# A nanobody against an FHA domain-containing protein

The starting design is a 126-residue nanobody that lays its CDR3 loop along a strand of the target, an FHA domain-containing protein from Pseudomonadota. Every structure and binding outcome here comes from computation, and none has been measured.

Target sequence: MGKIVHMVDGAYTREYQLNEGVFKIGRNVDNNVQLDDDSVSGYNTEISVKPSQYMEGLHDFWLKDLQSTNGTKVNGKRTKKCMLKHDDVVKVGMHEFKFIDEHQVARTRTRILINE

Starting nanobody: DVQLVESGGGLVQAGGSLRLSCAASGFTSDDDSMYWGRQAPGKGREWVSGIYGDGGSKAYASSVKGRFTISRDNAKNTLYLQMNNLKPEDTALYYCVKIVWRKLGENRWRLTRTYWGQGTQVTVSS

This is the structural model for those sequences.
């Protein structure tokens, strides 16, 4: 299982579960996350979630830019397609999302979600 | 028009205290999260403290934990930051941020907008 966490200045604001299938981010209302951001294309970014070929019970998370006008950045670099790794930061328009692989969540989740 | 206005900054000696306020106006009763950030000269923005979710959970950066207290007065639409035992390292422009969203259906959300205040300067002399 995996999720993306919306962040502002590195701080958690809301999380979104990544279930098997396709998760879309963009300006149009039928995305999973609709962004009210003029710099974001109607269909900007897609995350495809498929069972791993090699590791039973795990998933592969593939990010793809949907030929957006301003692109998709992963860890600060404009990216057309990549496999997401735990702690990758995805930027769409002015919005940042951190990818969390839930098999590793205990080691990093405490620092991200509860900074006490 | 929607607006976030910070106040309460100023010059203070190390060890002193300040209380920052962020007045929010023009907003509807949507779901939100609010936080304080700061930016020191020549540095990037740093998250300081936030109030999140429907229960008002609070969180603090490790650098301010135990010294800063965040609070919110919903009747006045105002977010507060009580800053005690201030250090020169706390010198920065402090700004508040409001994040508004709405659930549209199963596995669908709209992030309506992130709103930013202009900030209030805090200067801590040694």
């Amino acid at each position: 299982m995996g999720k993306i966490v919306h962040m502002v200045d590195g701080a958690y604001t809301r999380e979104y579960q990544l279930n098997e299938g396709v998760f879309k981010i963009g300006r149009n209302v039928d995305n999973n996350v609709q962004l009210d951001d003029d710099s974001v294309s109607g269909y900007n970014t897609e995350i495809s979630v498929k069972p791993s070929q090699y590791m039973e019970g795990l998933h592969d998370f593939w990010l793809k830019d949907l030929q957006s006008t301003n692109g998709t950045k992963v860890n600060g670099k404009r990216t057309k397609k990549c496999m997401l790794k735990h702690d990758d930061v995805v930027k769409v328009g002015m919005h940042e999302f951190k990818f969390i692989d839930e098999h590793q969540v205990a080691r990093t989740r405490t620092r991200i979600l509860i900074n006490e | 028009d929607v607006q976030l206005v910070e106040s309460g900054g100023g010059l203070v000696q190390a060890g002193g205290s300040l209380r920052l306020s962020c007045a929010a106006s023009g907003f509807t009763s949507d779901d939100d999260s609010m936080y304080w950030g700061r930016q020191a000269p020549g540095k990037g923005r740093e998250w300081v403290s936030g109030i999140y979710g429907d229960g008002g959970s609070k969180a603090y950066a490790s650098s301010v934990k135990g010294r800063f207290t965040i609070s919110r007065d919903n009747a006045k639409n105002t977010l507060y930051l009580q800053m005690n035992n201030l250090k020169p390292e706390d010198t920065a422009l402090y700004y508040c941020v409001k994040i508004v969203w709405r659930k549209l259906g199963e596995n669908r959300w709209r992030l309506t907008r992130t709103y930013w205040g202009q900030g209030t300067q805090v200067t801590v002399s040694s």

Residues are numbered sequentially along each chain, not by an antibody scheme. In CDR3, Trp109 and Leu111 pair backbone to backbone with the target's Asn32, Gln34 and Asp36, while Ile99 and Trp101 rest on its Val8, Thr13 and Arg14. The framework residues Arg45, Trp47, Tyr95 and Trp116 gather around the target's turn from Val8 to Ala11, helped by Tyr35 of CDR1. Tyr52 of CDR2 lies against the target's Tyr12 and Thr13.

Each variant makes one nanobody mutation in the best design so far and is compared with that design.

## CDR3 and the target's strands

Q: What does p.Trp109Asp do in CDR3?

A: It is predicted to be advantageous, and it is carried forward. Tryptophan lay against the target's Arg14 and Tyr16. Aspartate keeps the backbone pairing and the Tyr16 contact, and adds a salt bridge to Arg14 and a hydrogen bond to Tyr16. Nearby, the nanobody's Arg110 gains a salt bridge to Asp36, and its Asn107 trades a hydrogen bond with Asn32 for one with the Gln17 backbone. A carboxylate seems to suit this charged, polar site better than a large ring.

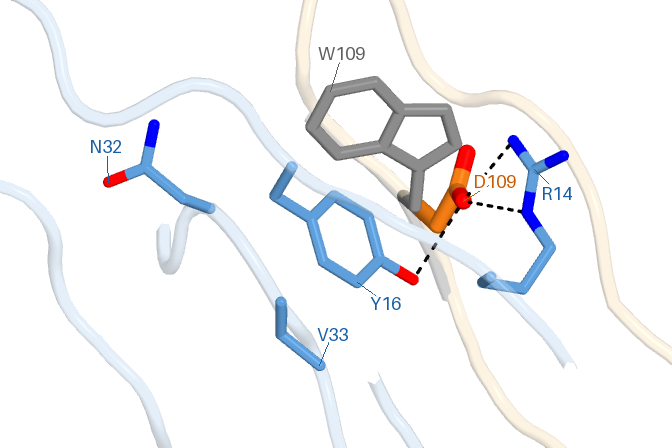
The site of p.Trp109Asp, with the old side chain gray, the new one orange, and the target's Arg14, Tyr16, Asn32 and Val33 blue. Throughout, dashed lines are the polar contacts of just the one model drawn; the text goes by what most predictions agree on, which may be fewer bonds.

Q: What happens with p.Asp109Gly at the same position?

A: Predicted affinity is much lower, so aspartate stays. The variant cannot be placed reliably on the target. Glycine has no side chain to engage Arg14 or Tyr16, and its flexibility may also loosen the backbone pairing.

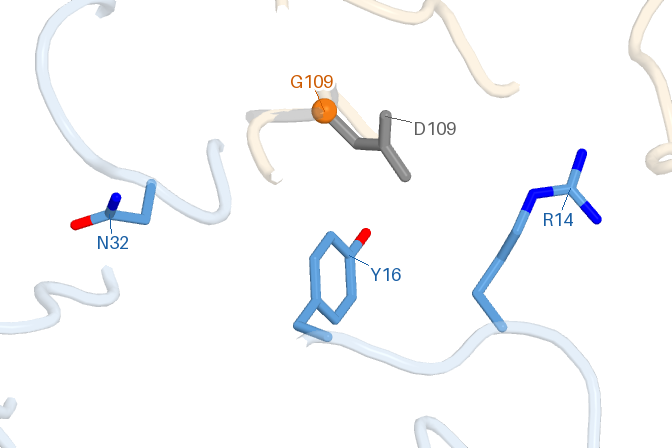
A close-up of p.Asp109Gly with the target's Arg14, Tyr16 and Asn32.

Q: How does p.Ile99Val, earlier in CDR3, fare?

A: It is predicted to be tolerated, with no clear change, and is not adopted. Isoleucine touches the target's Val8 and Thr13, whereas valine, one carbon smaller, reaches only Thr13. The lost contact apparently matters little here.

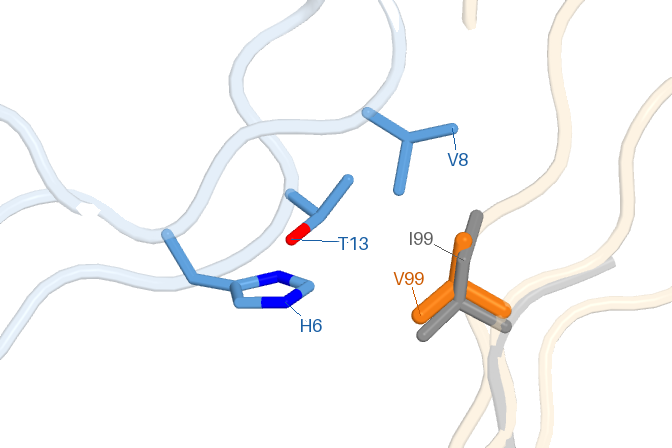
Position 99 in p.Ile99Val, beside the target's His6, Val8 and Thr13.

## CDR1 and CDR2

Q: What follows from p.Tyr35Val in CDR1?

A: This variant is expected to be a stronger binder and becomes the best design so far. By this stage Tyr35 contacts only the target's Ala11, and valine does the same. The gain appears next door, where the framework's Trp47 now meets Asp9 and Gly10. Removing the bulky ring may let the target's turn settle closer.

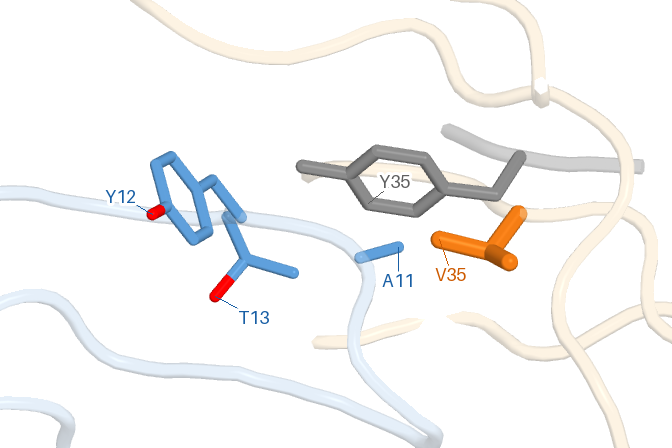
The p.Tyr35Val mutation near the target's Ala11, Tyr12 and Thr13.

Q: And p.Asp54Trp in CDR2?

A: It is predicted to destabilize the complex severely and is set aside. In the best design so far, Asp54 forms a salt bridge with the target's Arg14. Tryptophan finds no lasting partner, and the nanobody's Asn107 also stops resting on Gln17. Losing the charge pair is the likely cost.

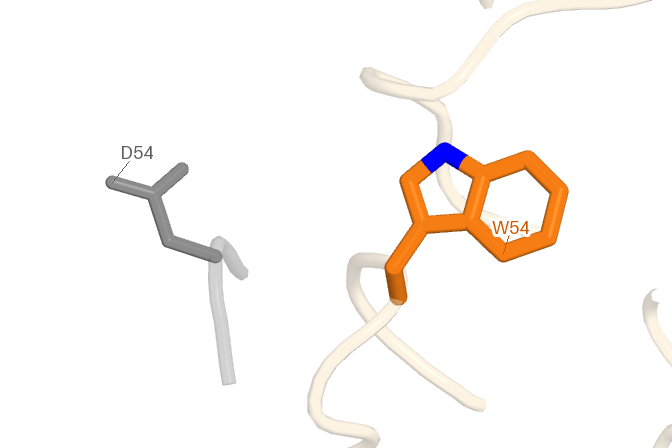
A view of p.Asp54Trp with the old binder laid onto the new pose, where no target residue is near enough to be drawn.

Q: What is the effect of p.Tyr52Leu, also in CDR2?

A: It is predicted to boost binding, and leucine is kept. Tyrosine sat against the target's Thr13, while leucine only grazes Tyr12 and Thr13. These contacts do not explain the improvement.

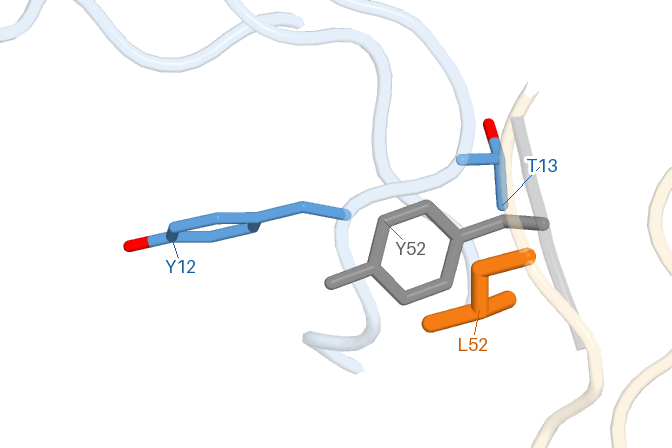
Position 52 in p.Tyr52Leu, with the target's Tyr12 and Thr13.

Q: Back in CDR1, what about p.Ser33Asn?

A: Predicted affinity is lower, so serine remains. Both side chains hydrogen-bond to the backbone of the target's Thr13, but only serine also nestles against that residue. The longer amide probably fits the space less snugly.

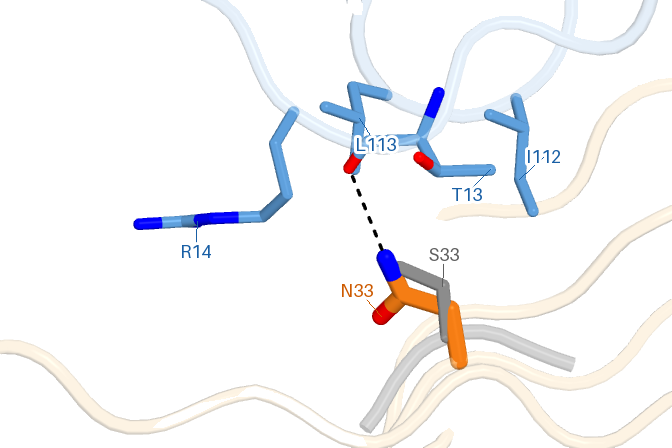
A close-up of p.Ser33Asn with the target's Thr13, Arg14, Ile112 and Leu113.

## Along CDR3

Q: What does p.Ile99Ala do?

A: It is predicted to be very damaging and is dropped. Isoleucine now lies against the target's His6 and Thr13, and alanine holds neither. The rest of the loop rearranges: Trp101 gains His6, Leu111 exchanges Val33 for His95, and Asn107 gives up packing with Tyr16 and Gln17 while gaining a backbone hydrogen bond with Asn32. A lone methyl group seems too small to support the loop here.

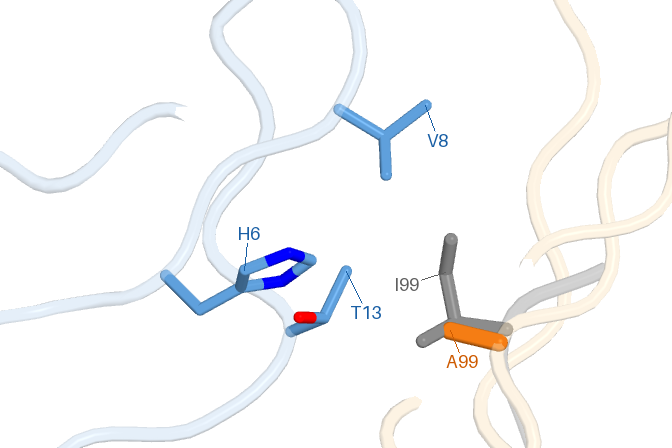
The p.Ile99Ala mutation beside the target's His6, Val8 and Thr13.

Q: How does p.Trp101Phe compare?

A: Predicted affinity is essentially unchanged, and tryptophan stays. Either ring lies against the target's Arg14. Aromatic faces often pair well with arginine, and the smaller ring appears sufficient.

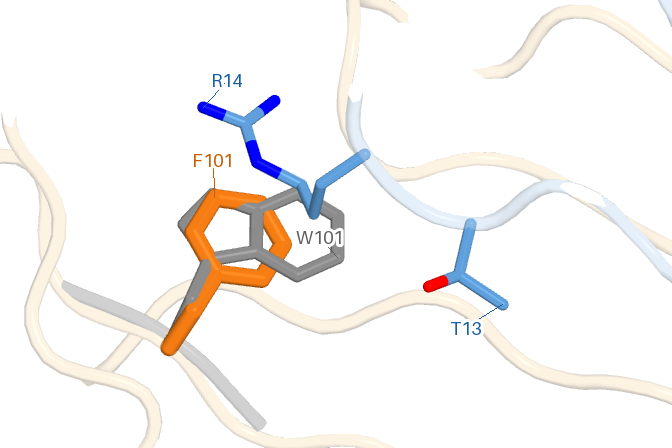
Position 101 in p.Trp101Phe, with the target's Thr13 and Arg14.

Q: What comes of p.Asp109Ile?

A: The variant is expected to be a far weaker binder and is discarded. No dependable binding arrangement emerges. Isoleucine can supply neither the salt bridge to the target's Arg14 nor the hydrogen bond to Tyr16, which plausibly accounts for the loss.

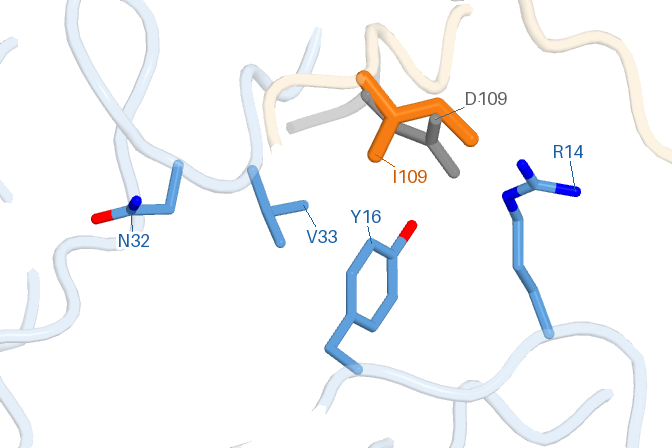
A view of p.Asp109Ile with the target's Arg14, Tyr16, Asn32 and Val33.

Q: One residue earlier, what about p.Arg108Trp?

A: It is predicted to diminish binding sharply, so arginine is retained. Arg108 hydrogen-bonds to the backbone of the target's Val29 and leans on Asn32. With tryptophan, the position of the whole nanobody becomes uncertain. A rigid ring may be unable to reach into this polar loop as a long, flexible side chain does.

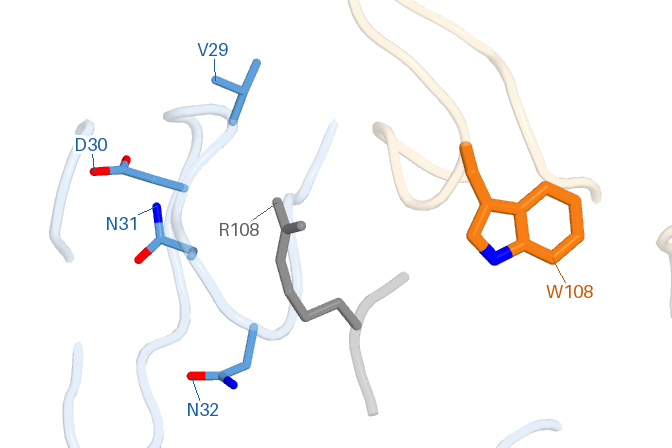
The p.Arg108Trp variant laid onto the earlier design's pose, with the target's Val29, Asp30, Asn31 and Asn32.

Q: What does p.Ile99Val do now that Val35 and Leu52 are in place?

A: This time it is predicted to stabilize the complex, and it is carried forward. Valine preserves isoleucine's contacts with the target's His6 and Thr13, and the framework's Trp47 gains a backbone-to-backbone hydrogen bond with Asp9. Slightly less bulk may allow closer seating without the gap that alanine would leave. The same mutation was neutral earlier, so its value seems to depend on its surroundings.

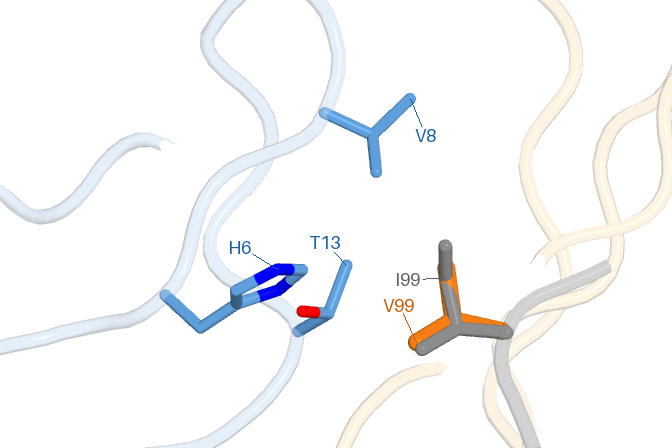
The p.Ile99Val mutation in this later design, with the target's His6, Val8 and Thr13.

Q: How does p.Asp109Leu fare?

A: It is predicted to be highly damaging and is not kept. Leucine maintains the backbone pairing and touches the target's Arg14 and Tyr16, but the salt bridge and side-chain hydrogen bond disappear. The nanobody's Asn107 also lets go of Gln17, and its Arg108 no longer leans on Asn32. Leucine resembles aspartate in shape, which suggests that the carboxylate is what counts.

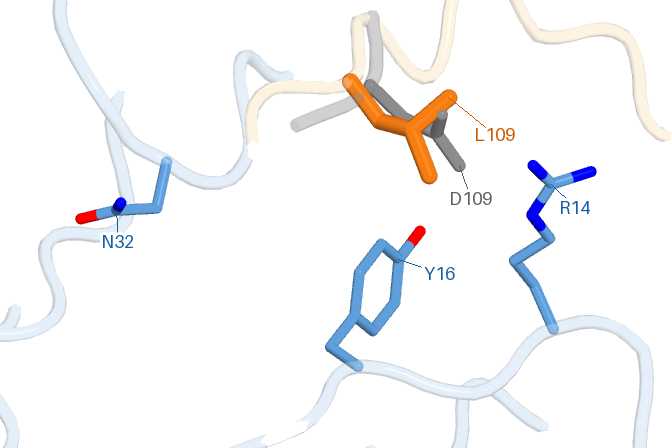
A close-up of p.Asp109Leu with the target's Arg14, Tyr16 and Asn32.

Q: And its neighbor, with p.Arg110Gln?

A: Predicted affinity falls a long way, so arginine stays. Glutamine still rests on the target's Gln34 but cannot form the salt bridge to Asp36. The nanobody's Arg113 pairs with Asp36 instead, apparently without making up the loss.

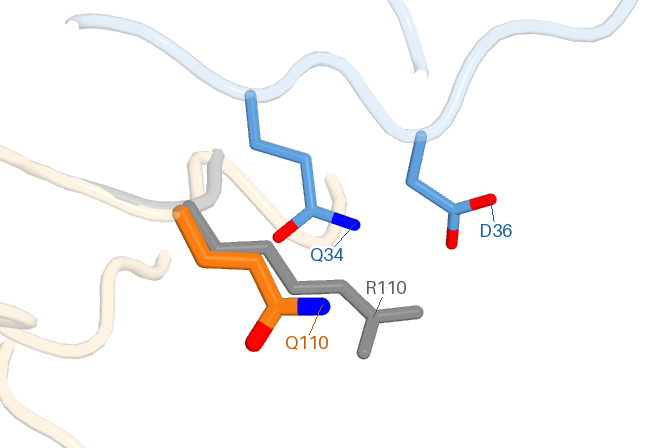
Position 110 in p.Arg110Gln, with the target's Gln34 and Asp36.

## CDR2 and the target's Arg14

Q: What happens with p.Asp54Gln?

A: It is predicted to diminish binding greatly and is set aside. Glutamine loses the salt bridge to the target's Arg14 and makes no persistent contact. The nanobody's Trp47 also loses its backbone hydrogen bond with Asp9, and Asn107 its packing with Gln17. Polarity without charge seems insufficient.

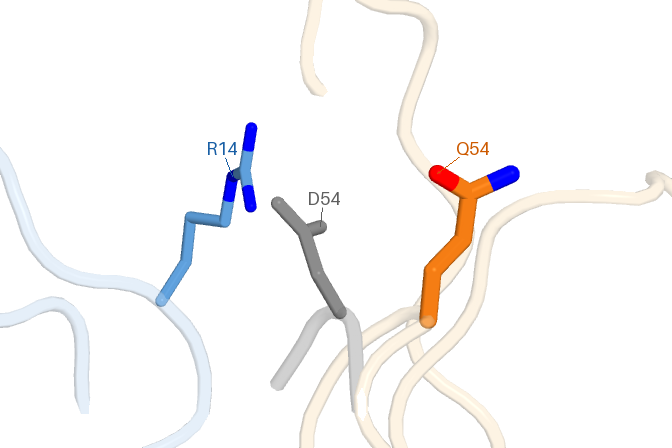
The p.Asp54Gln mutation with the target's Arg14.

Q: What about p.Asp54Phe?

A: This variant is expected to be a weaker binder, and aspartate remains. Phenylalanine lies against the target's Arg14 and Glu15, but the salt bridge goes, as does Trp47's backbone hydrogen bond with Asp9. The new packing may explain why the predicted loss is smaller than with tryptophan or glutamine.

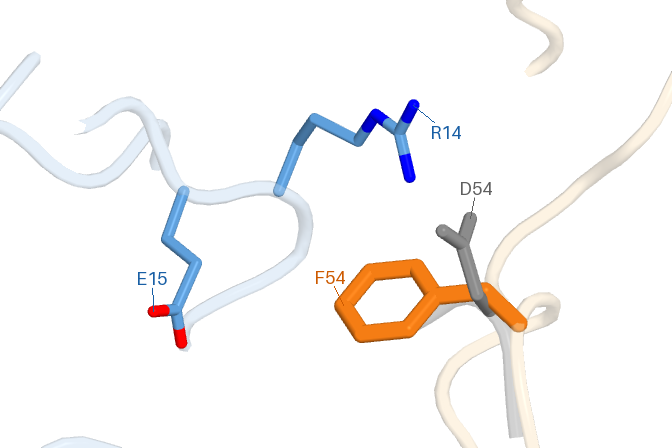
A view of p.Asp54Phe with the target's Arg14 and Glu15.

## The whole interface

The best design overall carries p.Tyr35Val + p.Tyr52Leu + p.Ile99Val + p.Trp109Asp. Its interface is modelled with confidence, and its predicted affinity is far higher than that of the start.

Final nanobody: DVQLVESGGGLVQAGGSLRLSCAASGFTSDDDSMVWGRQAPGKGREWVSGILGDGGSKAYASSVKGRFTISRDNAKNTLYLQMNNLKPEDTALYYCVKVVWRKLGENRDRLTRTYWGQGTQVTVSS

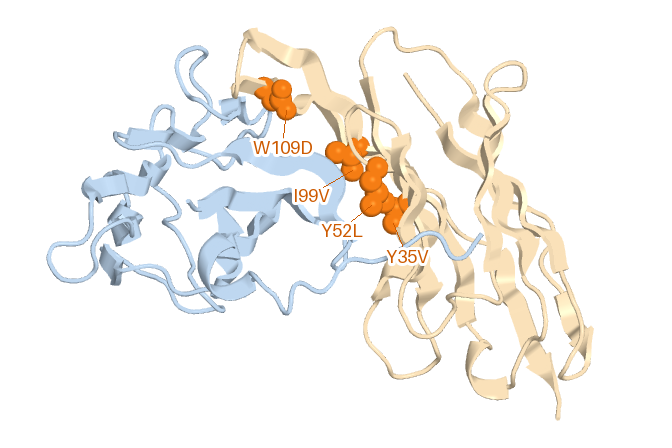
The whole final complex, with the target pale blue, the nanobody pale orange, and side chains that differ from the start as orange spheres.

The predictions favor well-placed charges on a CDR3 that pairs with the target's backbone from Asn32 to Asp36. The target's Arg14 is best met by aspartates at nanobody positions 54 and 109, with an aromatic ring at 101. Arginine is favored at 108, for the Val29 backbone, and at 110, for Asp36.

Elsewhere they favor compact side chains: Ser33, Val35, Leu52 and Val99, along the target's surface around His6 and Ala11 to Thr13. The nanobody's Leu111 covers the target's His6, Val33, Leu35 and Phe97, and its Arg45, Trp47, Tyr95 and Trp116 surround Asp9, although none of these was varied.

The changes to avoid, by these predictions, are removing the charge at 54, 108, 109 or 110, even for a residue of similar shape, lengthening Ser33 to asparagine, and shrinking position 99 as far as alanine.